User: What surface of the target does this minibinder cover?

Expert: The target is a class I SAM-dependent methyltransferase from Oceanospirillales, possibly one domain of it. Two binder helices lie across its N-terminus, an acidic and aromatic helical patch, and a loop carrying tryptophan and methionine. No binder here has been made or tested, so structures and outcomes alike are predictions.

User: The target sequence is: MKENYRNQLVSRLPHHSVGVEVGVHKGEFSEFLLNSLRPKQLHLIDPWRYEPSAQYDQSWYGGMAEGQAELDERFESVQAKFQKEMAAEIVVIHRMDSASALESFENESLDWVYIDGNHLYEFVLKDLNASLDKVKKGGIISGDDYQPGGWWDGGVIKAVDEFCEKFSLRKEIIGNQFLIYL

The starting binder, our first incumbent, is: NPMTPEELYQFLKAQARAADARLSTLRERAYRGEPQPGDDEMRDLLYEMIEALLELMAEVRAQ

Modelled complex:
């Protein structure tokens, strides 16, 4: 069960921390992160951009969506959901591509990152590389869909395994969730 | 009345979207600490339905 694996992953993350969620969608996991970890600050990164090409036919941002207007509504719903937390500067929303948003953080300013954006190999690897210098030593780079299959055809597994081998990092796999310990 | 391939594709897509909307409701209840009896089984069923619907949609488009 995906939610059970996510619960186990979240139990590994520090409370009262500075964290980032890449790939927010409707803000459901974002709400769980807030309630479970009570972070000092949670950064939500998602472009909410419609992807019409055939490569994305099974994506909830592409073929399964009803166009850019639906994604705009999704973004507005997330803003409304976290209105109080945004006013308190506990939640910060970054409506932009993930690699650019990640690069904007100060080095070693983040306790953890959760990567759930574009699952294609090149985009996962880009998000991993963009996170590396931004997460503190002893921090965690984590994410979703570490599994074969899907329209991304194992891109998450390939990117995570290559990244961990390149930088000699220890990883933990919980079902389809990954954690990389820095 | 038999459906055209495109009508079938859109019907399957509508079912997958409806199932996803129900999943969102169940996830929100769980995250708020307000689960109802049977929610876990229903979430499992809805994930399986969406996966099957996506596979059927791909088969329809492979024509």
């Amino acid at each position: 069960m995906k939610e059970n694996y996510r619960n186990q992953l979240v139990s590994r993350l520090p409370h009262h921390s500075v964290g980032v969620e890449v790939g927010v969608h409707k803000g459901e996991f974002s709400e769980f992160l807030l309630n479970s970890l009570r972070p000092k600050q949670l950064h939500l990164i998602d472009p909410w951009r419609y992807e019409p090409s055939a490569q994305y036919d099974q994506s909830w941002y592409g073929g399964m969506a009803e166009g850019q207007a639906e994604l705009d509504e999704r973004f507005e719903s997330v803003q409304a959901k976290f209105q109080k937390e945004m006013a308190a500067e506990i939640v910060v929303i970054h409506r932009m591509d993930s690699a650019s948003a990640l690069e904007s953080f100060e080095n070693e300013s983040l306790d953890w990152v959760y990567i759930d954006g574009n699952h294609l190999y090149e985009f996962v690897l880009k998000d991993l590389n963009a996170s590396l210098d931004k997460v503190k030593k002893g921090g965690i780079i984590s994410g979703d869909d570490y599994q074969p299959g899907g329209w991304w055809d194992g891109g998450v597994i390939k990117a995570v395994d290559e990244f961990c081998e390149k930088f000699s990092l220890r990883k933990e796999i919980i079902g389809n969730q990954f954690l990389i310990y820095l | 009345n038999p459906m055209t391939p495109e009508e079938l594709y859109q019907f399957l897509k509508a079912q997958a979207r409806a199932a996803d909307a129900r999943l969102s409701t169940l996830r929100e209840r769980a995250y708020r600490g307000e689960p109802q009896p049977g929610d876990d089984e229903m979430r499992d069923l809805l994930y399986e339905m969406i996966e099957a619907l996506l596979e059927l949609m791909a088969e329809v488009r492979a024509q």

Take Y31F, R32Y and D44A together. Binder Y31 rests against target E28, F29 and F32, binder R32 pairs with target E31, and binder D44 touches target M1. I say these mutations impair recognition. True?

Expert: True, predicted recognition is impaired, and no reliable pose emerges. Losing the R32 salt bridge may matter, but the three mutations cannot be separated.

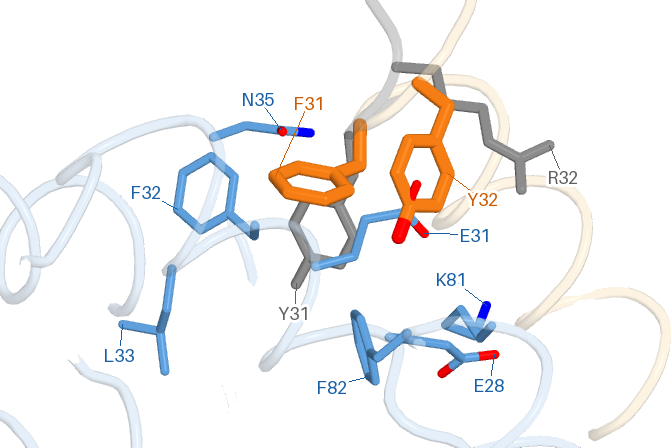
Y31F and R32Y, overlaid on the earlier pose near target E28, E31 and F32, with old side chains gray, new ones orange and target residues blue. Each close-up shows one of several predicted models, with close polar atoms joined by dashes; the discussion ignores those that don't recur across predictions.

User: Binder Q15, in helix 1, has no lasting target contact. Would Q15R bind any differently from the incumbent?

Expert: Yes, far more weakly by prediction, with no dependable placement. The contacts do not explain this.

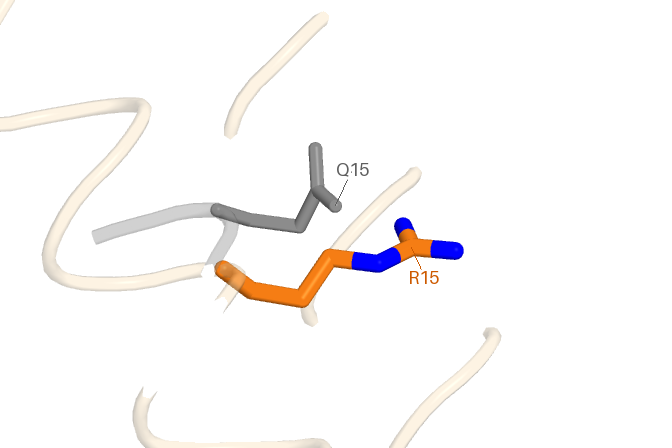
Q15R, with no target residue near enough to draw.

User: Binder L54, in helix 2, leans on target M64. With only L54M, would binding remain the same?

Expert: Yes, predicted binding is about the same. Methionine reaches target Q58, W60 and M64, and its backbone hydrogen-bonds to Q58. Broader contact alone apparently adds little, and leucine stays.

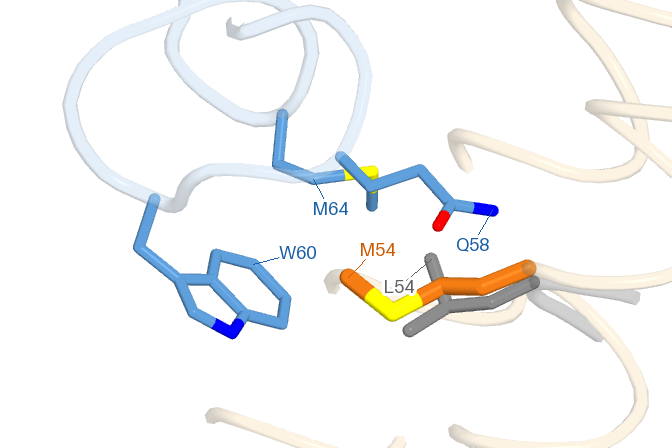
L54M beside target Q58, W60 and M64.

User: Binder R17, in helix 1, forms salt bridges with target E66 and E70 and hydrogen-bonds to the target's M64 backbone. Is it true that R17Y impairs recognition?

Expert: True, severely so in the prediction, which finds no convincing pose. Neutral tyrosine cannot form salt bridges, so an anchor is probably lost.

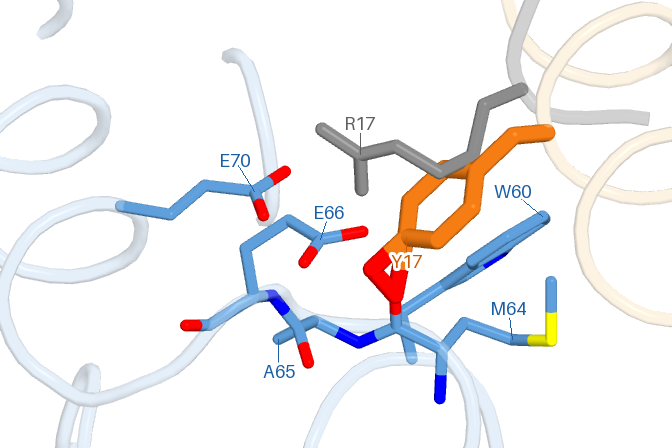
R17Y near target M64, E66 and E70.

User: One turn along, binder D20 pairs with target K26 and touches target W60. Would D20S change binding?

Expert: Yes, it is expected to weaken, and the pose becomes uncertain. Short, uncharged serine presumably cannot hold the lysine as aspartate does.

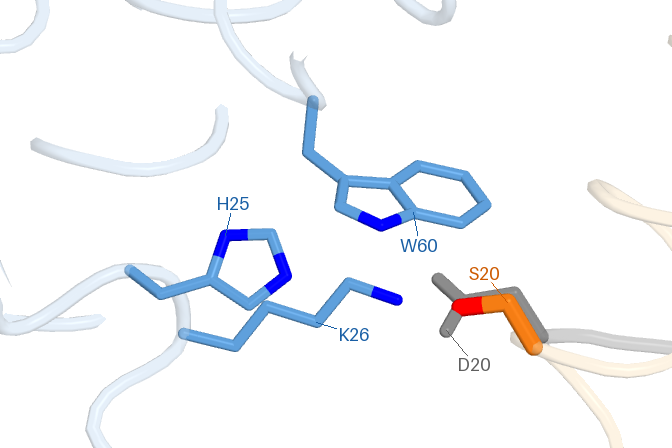
D20S near target K26 and W60.

User: Binder F11, in helix 1, makes no consistent target contact. Would binding hold steady with F11L alone?

Expert: No, computed binding drops sharply, with no trustworthy pose. The interface offers no explanation, though the ring might support the binder's own fold.

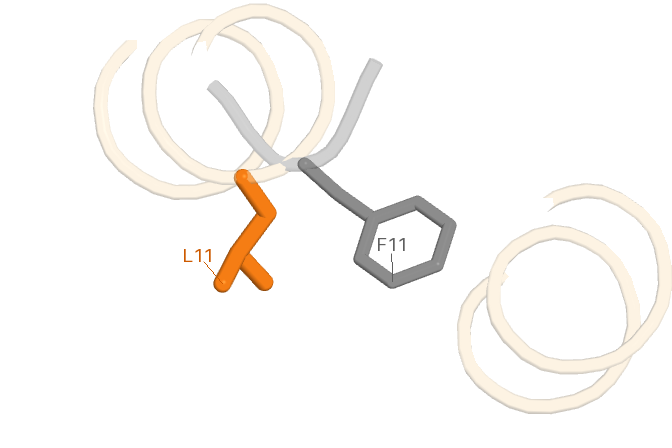
F11L, with no target residue within drawing range.

User: Next come P2N, Y9W and D44E together. Binder P2 sits in a loop without steady target contact, binder Y9 grazes target D57, and binder D44 touches target M1. Would I be right that recognition suffers?

Expert: Yes, it is predicted to suffer greatly, and the complex has no settled arrangement. This design cannot show which mutation is responsible.

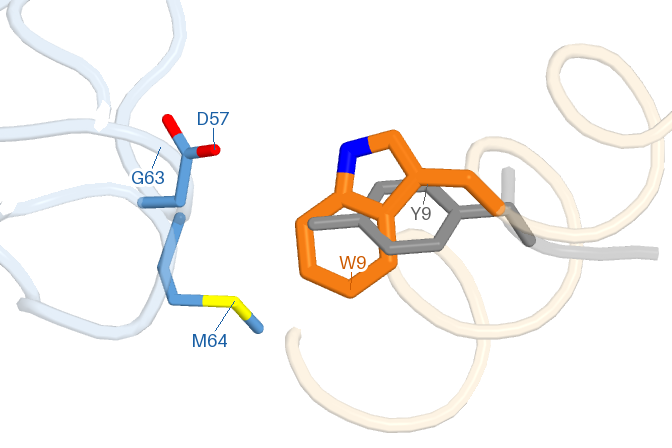
Y9W near target D57, G63 and M64.

User: Binder A30, in helix 1, has no regular contact with the target. Would A30Y bind any differently?

Expert: Yes, more strongly in the prediction, making it the incumbent. Tyrosine lies against target E3, N4 and N7 and hydrogen-bonds to N4. It likely helps by covering polar surface on the N-terminal helix that alanine cannot reach.

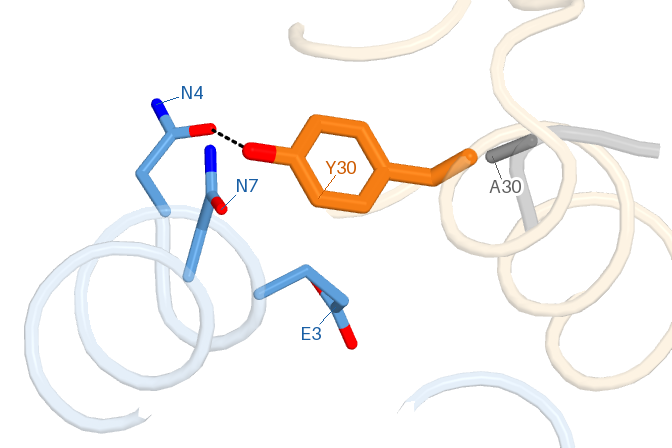
A30Y beside target E3, N4 and N7.

User: Consider E28R, Y31V and R43H. Binder E28 pairs with target K81 but sits near the target's own E28. Binder Y31 now touches target E3, E28, F29 and F32 and hydrogen-bonds to target R6. Binder R43 pairs with target E3. Would binding stay the same?

Expert: No, modelled binding falls steeply. The new arginine finds no steady partner, valine meets target E31, F32 and N35, and histidine touches target M1. Binder R27 and Y30 also stop resting on target E3. Weakening that region may be the cause, but no mutation is isolated.

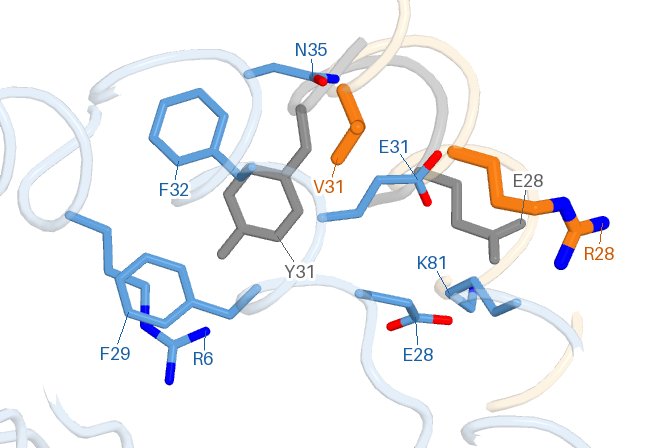
Y31V and E28R near target E28, F29, F32 and K81.

User: Binder Y47, in helix 2, touches and hydrogen-bonds to target E3. Suppose I claim that Y47E impairs recognition.

Expert: The prediction agrees: recognition is impaired. Glutamate puts negative charge beside target E3, probably replacing a hydrogen bond with repulsion. Binder R27 also switches its salt bridge from target E28 to E3.

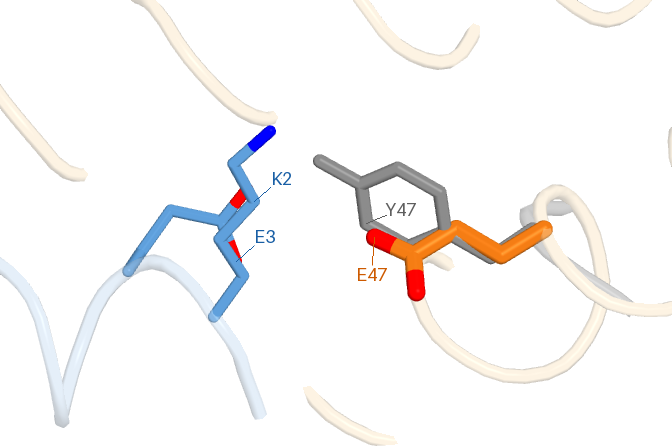
Y47E near target K2 and E3.

User: Binder L54 now contacts target Q58 and M64. Would L54K bind differently from the incumbent?

Expert: Yes, binding is computed to be stronger, and this design takes over, keeping Y30. Lysine lies along target Q58, W60 and M64 and hydrogen-bonds to the Q58 backbone. Methionine reaches the same residues without benefit, so the difference may be lysine's amino tip, which can donate a hydrogen bond.

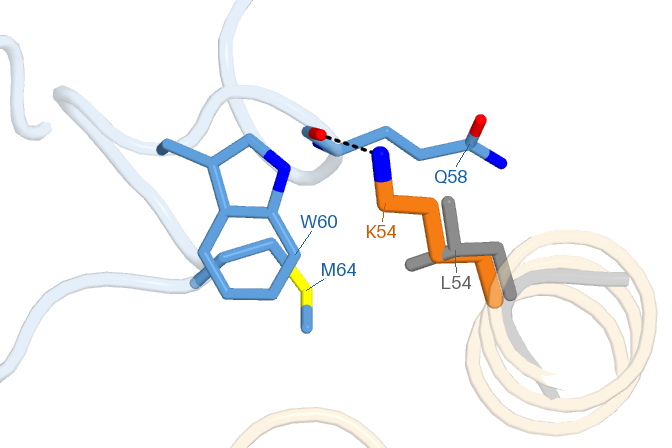
L54K beside target Q58, W60 and M64.

User: Now E28L, D44E and L45M. Binder E28 still lies by target E28 and K81, binder D44 touches target M1 and bonds to its backbone, and binder L45 has no stable target contact. Would binding be unchanged?

Expert: No, predicted binding increases, and all three join the incumbent. Leucine rests on target E28, glutamate touches target M1, and methionine has no steady partner. Relieving repulsion between the facing glutamates may outweigh the lost K81 salt bridge, but the credit belongs to the set.

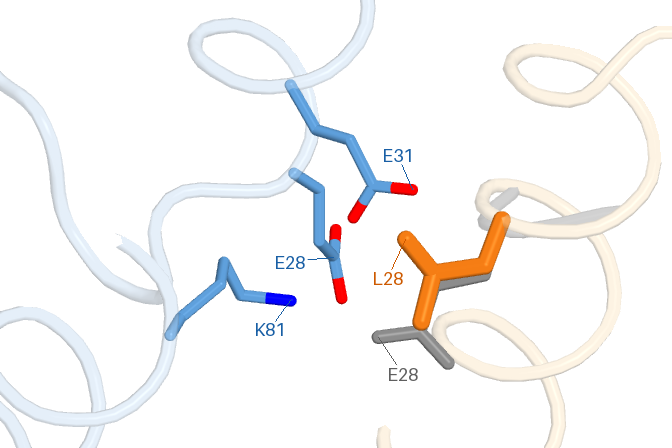
E28L near target E28, E31 and K81.

User: Binder Y31 keeps its contacts with target E3, R6, E28, F29 and F32. True or false: Y31P impairs recognition.

Expert: True, and the predicted loss is large. Proline meets target E31, F32 and N35 instead, while binder Y30 slips off target E3 and N7. Losing the ring and hydroxyl is a likely cause, and proline may also distort helix 1.

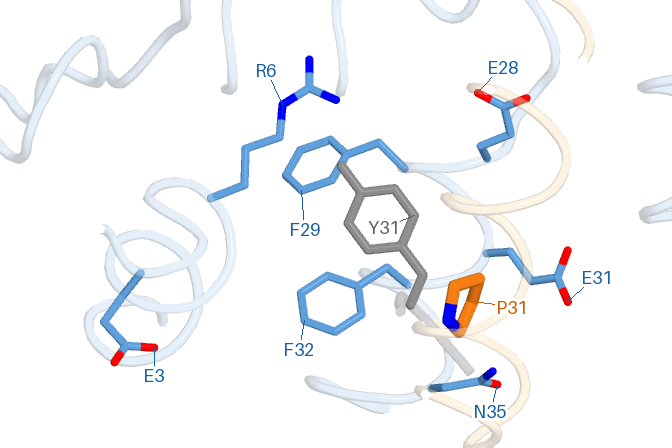
Y31P among target R6, F29, E31, F32 and N35.

User: Starting from that same tyrosine, would Y31D alter binding?

Expert: Yes, it is expected to be much weaker. Aspartate loses the tyrosine's contacts and sits near the like-charged target E31, while binder L28 and Y30 leave target E28 and E3, respectively. Both single substitutions suggest that the tyrosine helps seat its neighbors.

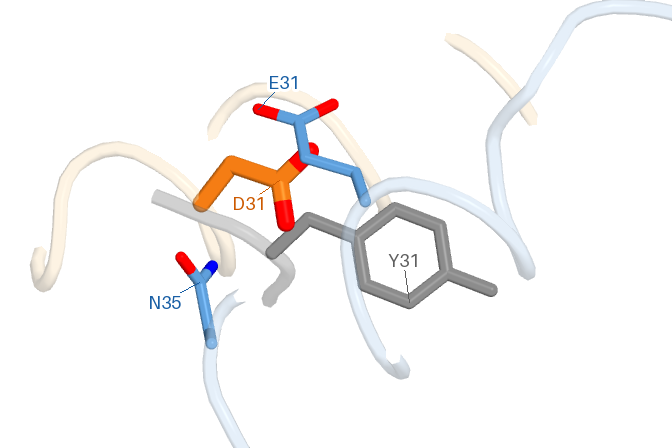
Y31D near target E31 and N35, with the old binder overlaid on the new pose.

User: Binder A58, late in helix 2, only brushes target Q58. If A58M were the sole difference, would binding remain the same?

Expert: Yes, essentially the same by prediction, so alanine stays. Methionine touches target D57 and Q58, and binder I50 meets target W60. A nonpolar chain probably gains little against this polar edge.

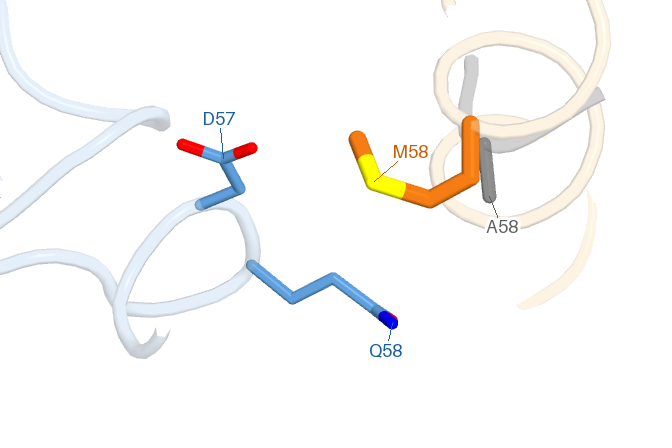
A58M beside target D57 and Q58.

User: Binder D40, in helix 2, has no persistent target contact. Is it true that D40G impairs recognition?

Expert: Not true; modelled recognition stays steady, and the incumbent stands. Glycine has no steady contact either, so the interface seems not to need this side chain.

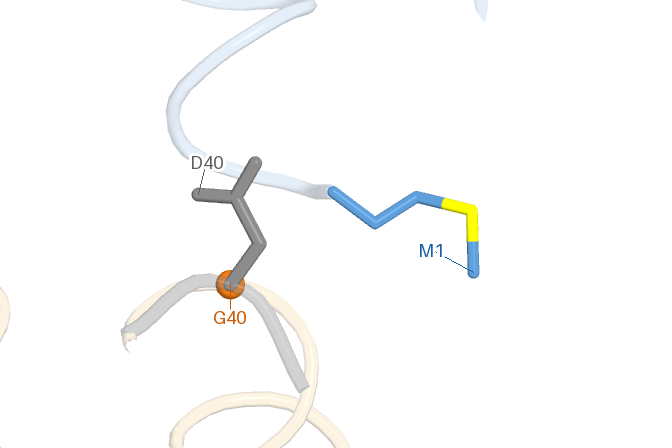
D40G near target M1.

User: Binder Y9, in helix 1, skims target D57 and G63. Would Y9W by itself bind any differently?

Expert: No, essentially no differently in the prediction, and it is not kept. Tryptophan settles against target G63, apparently to little effect. This hints that Y9W alone does not explain the earlier loss with P2N and D44E, although the background differs.

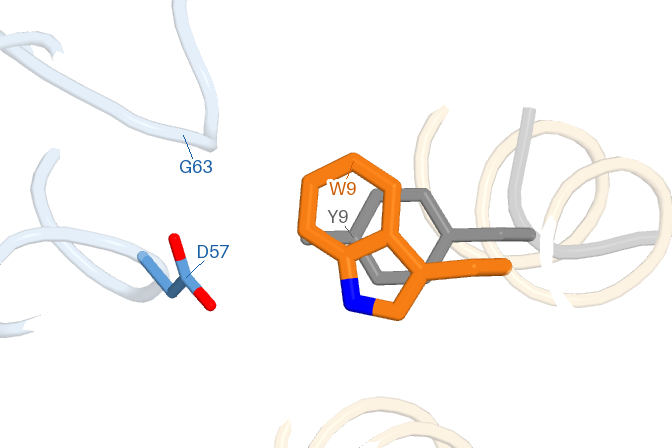
Y9W near target D57 and G63.

User: Which design is best overall?

Expert: The one carrying E28L, A30Y, D44E, L45M and L54K. It is predicted to bind far better than the start, with a confidently modelled interface.

Its sequence is: NPMTPEELYQFLKAQARAADARLSTLRLRYYRGEPQPGDDEMREMLYEMIEALKELMAEVRAQ

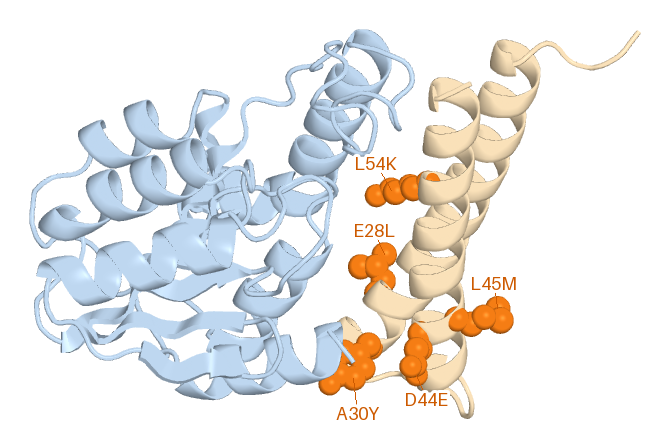
The final complex, with the target pale blue, the binder pale orange and the mutated side chains as orange spheres.

User: What does this target want from a binder?

Expert: The predictions favor complementary charges along helix 1: binder R17 against target E66 and E70, and binder D20 against target K26. Binder K13, R27, R32 and R43 also form salt bridges with target glutamates, though none is varied alone.

They favor tyrosines, which combine a broad ring with a hydrogen bond: binder Y30 on the target's N-terminal helix, Y31 by target R6, F29 and F32, and Y47 at target E3. Binder position 54 does best with lysine, long enough to follow the target's W60 and M64 loop and bond to its backbone. Leucine at binder position 28 is favored only as part of a set.

They argue against acids at binder positions 31 and 47, proline at 31, and removing the charges at 17 and 20. Extra bulk at binder positions 9 and 58 brings no predicted gain. Nor is lack of contact a guarantee of freedom: the binder tolerates D40G, but Q15R and F11L both carry large predicted costs.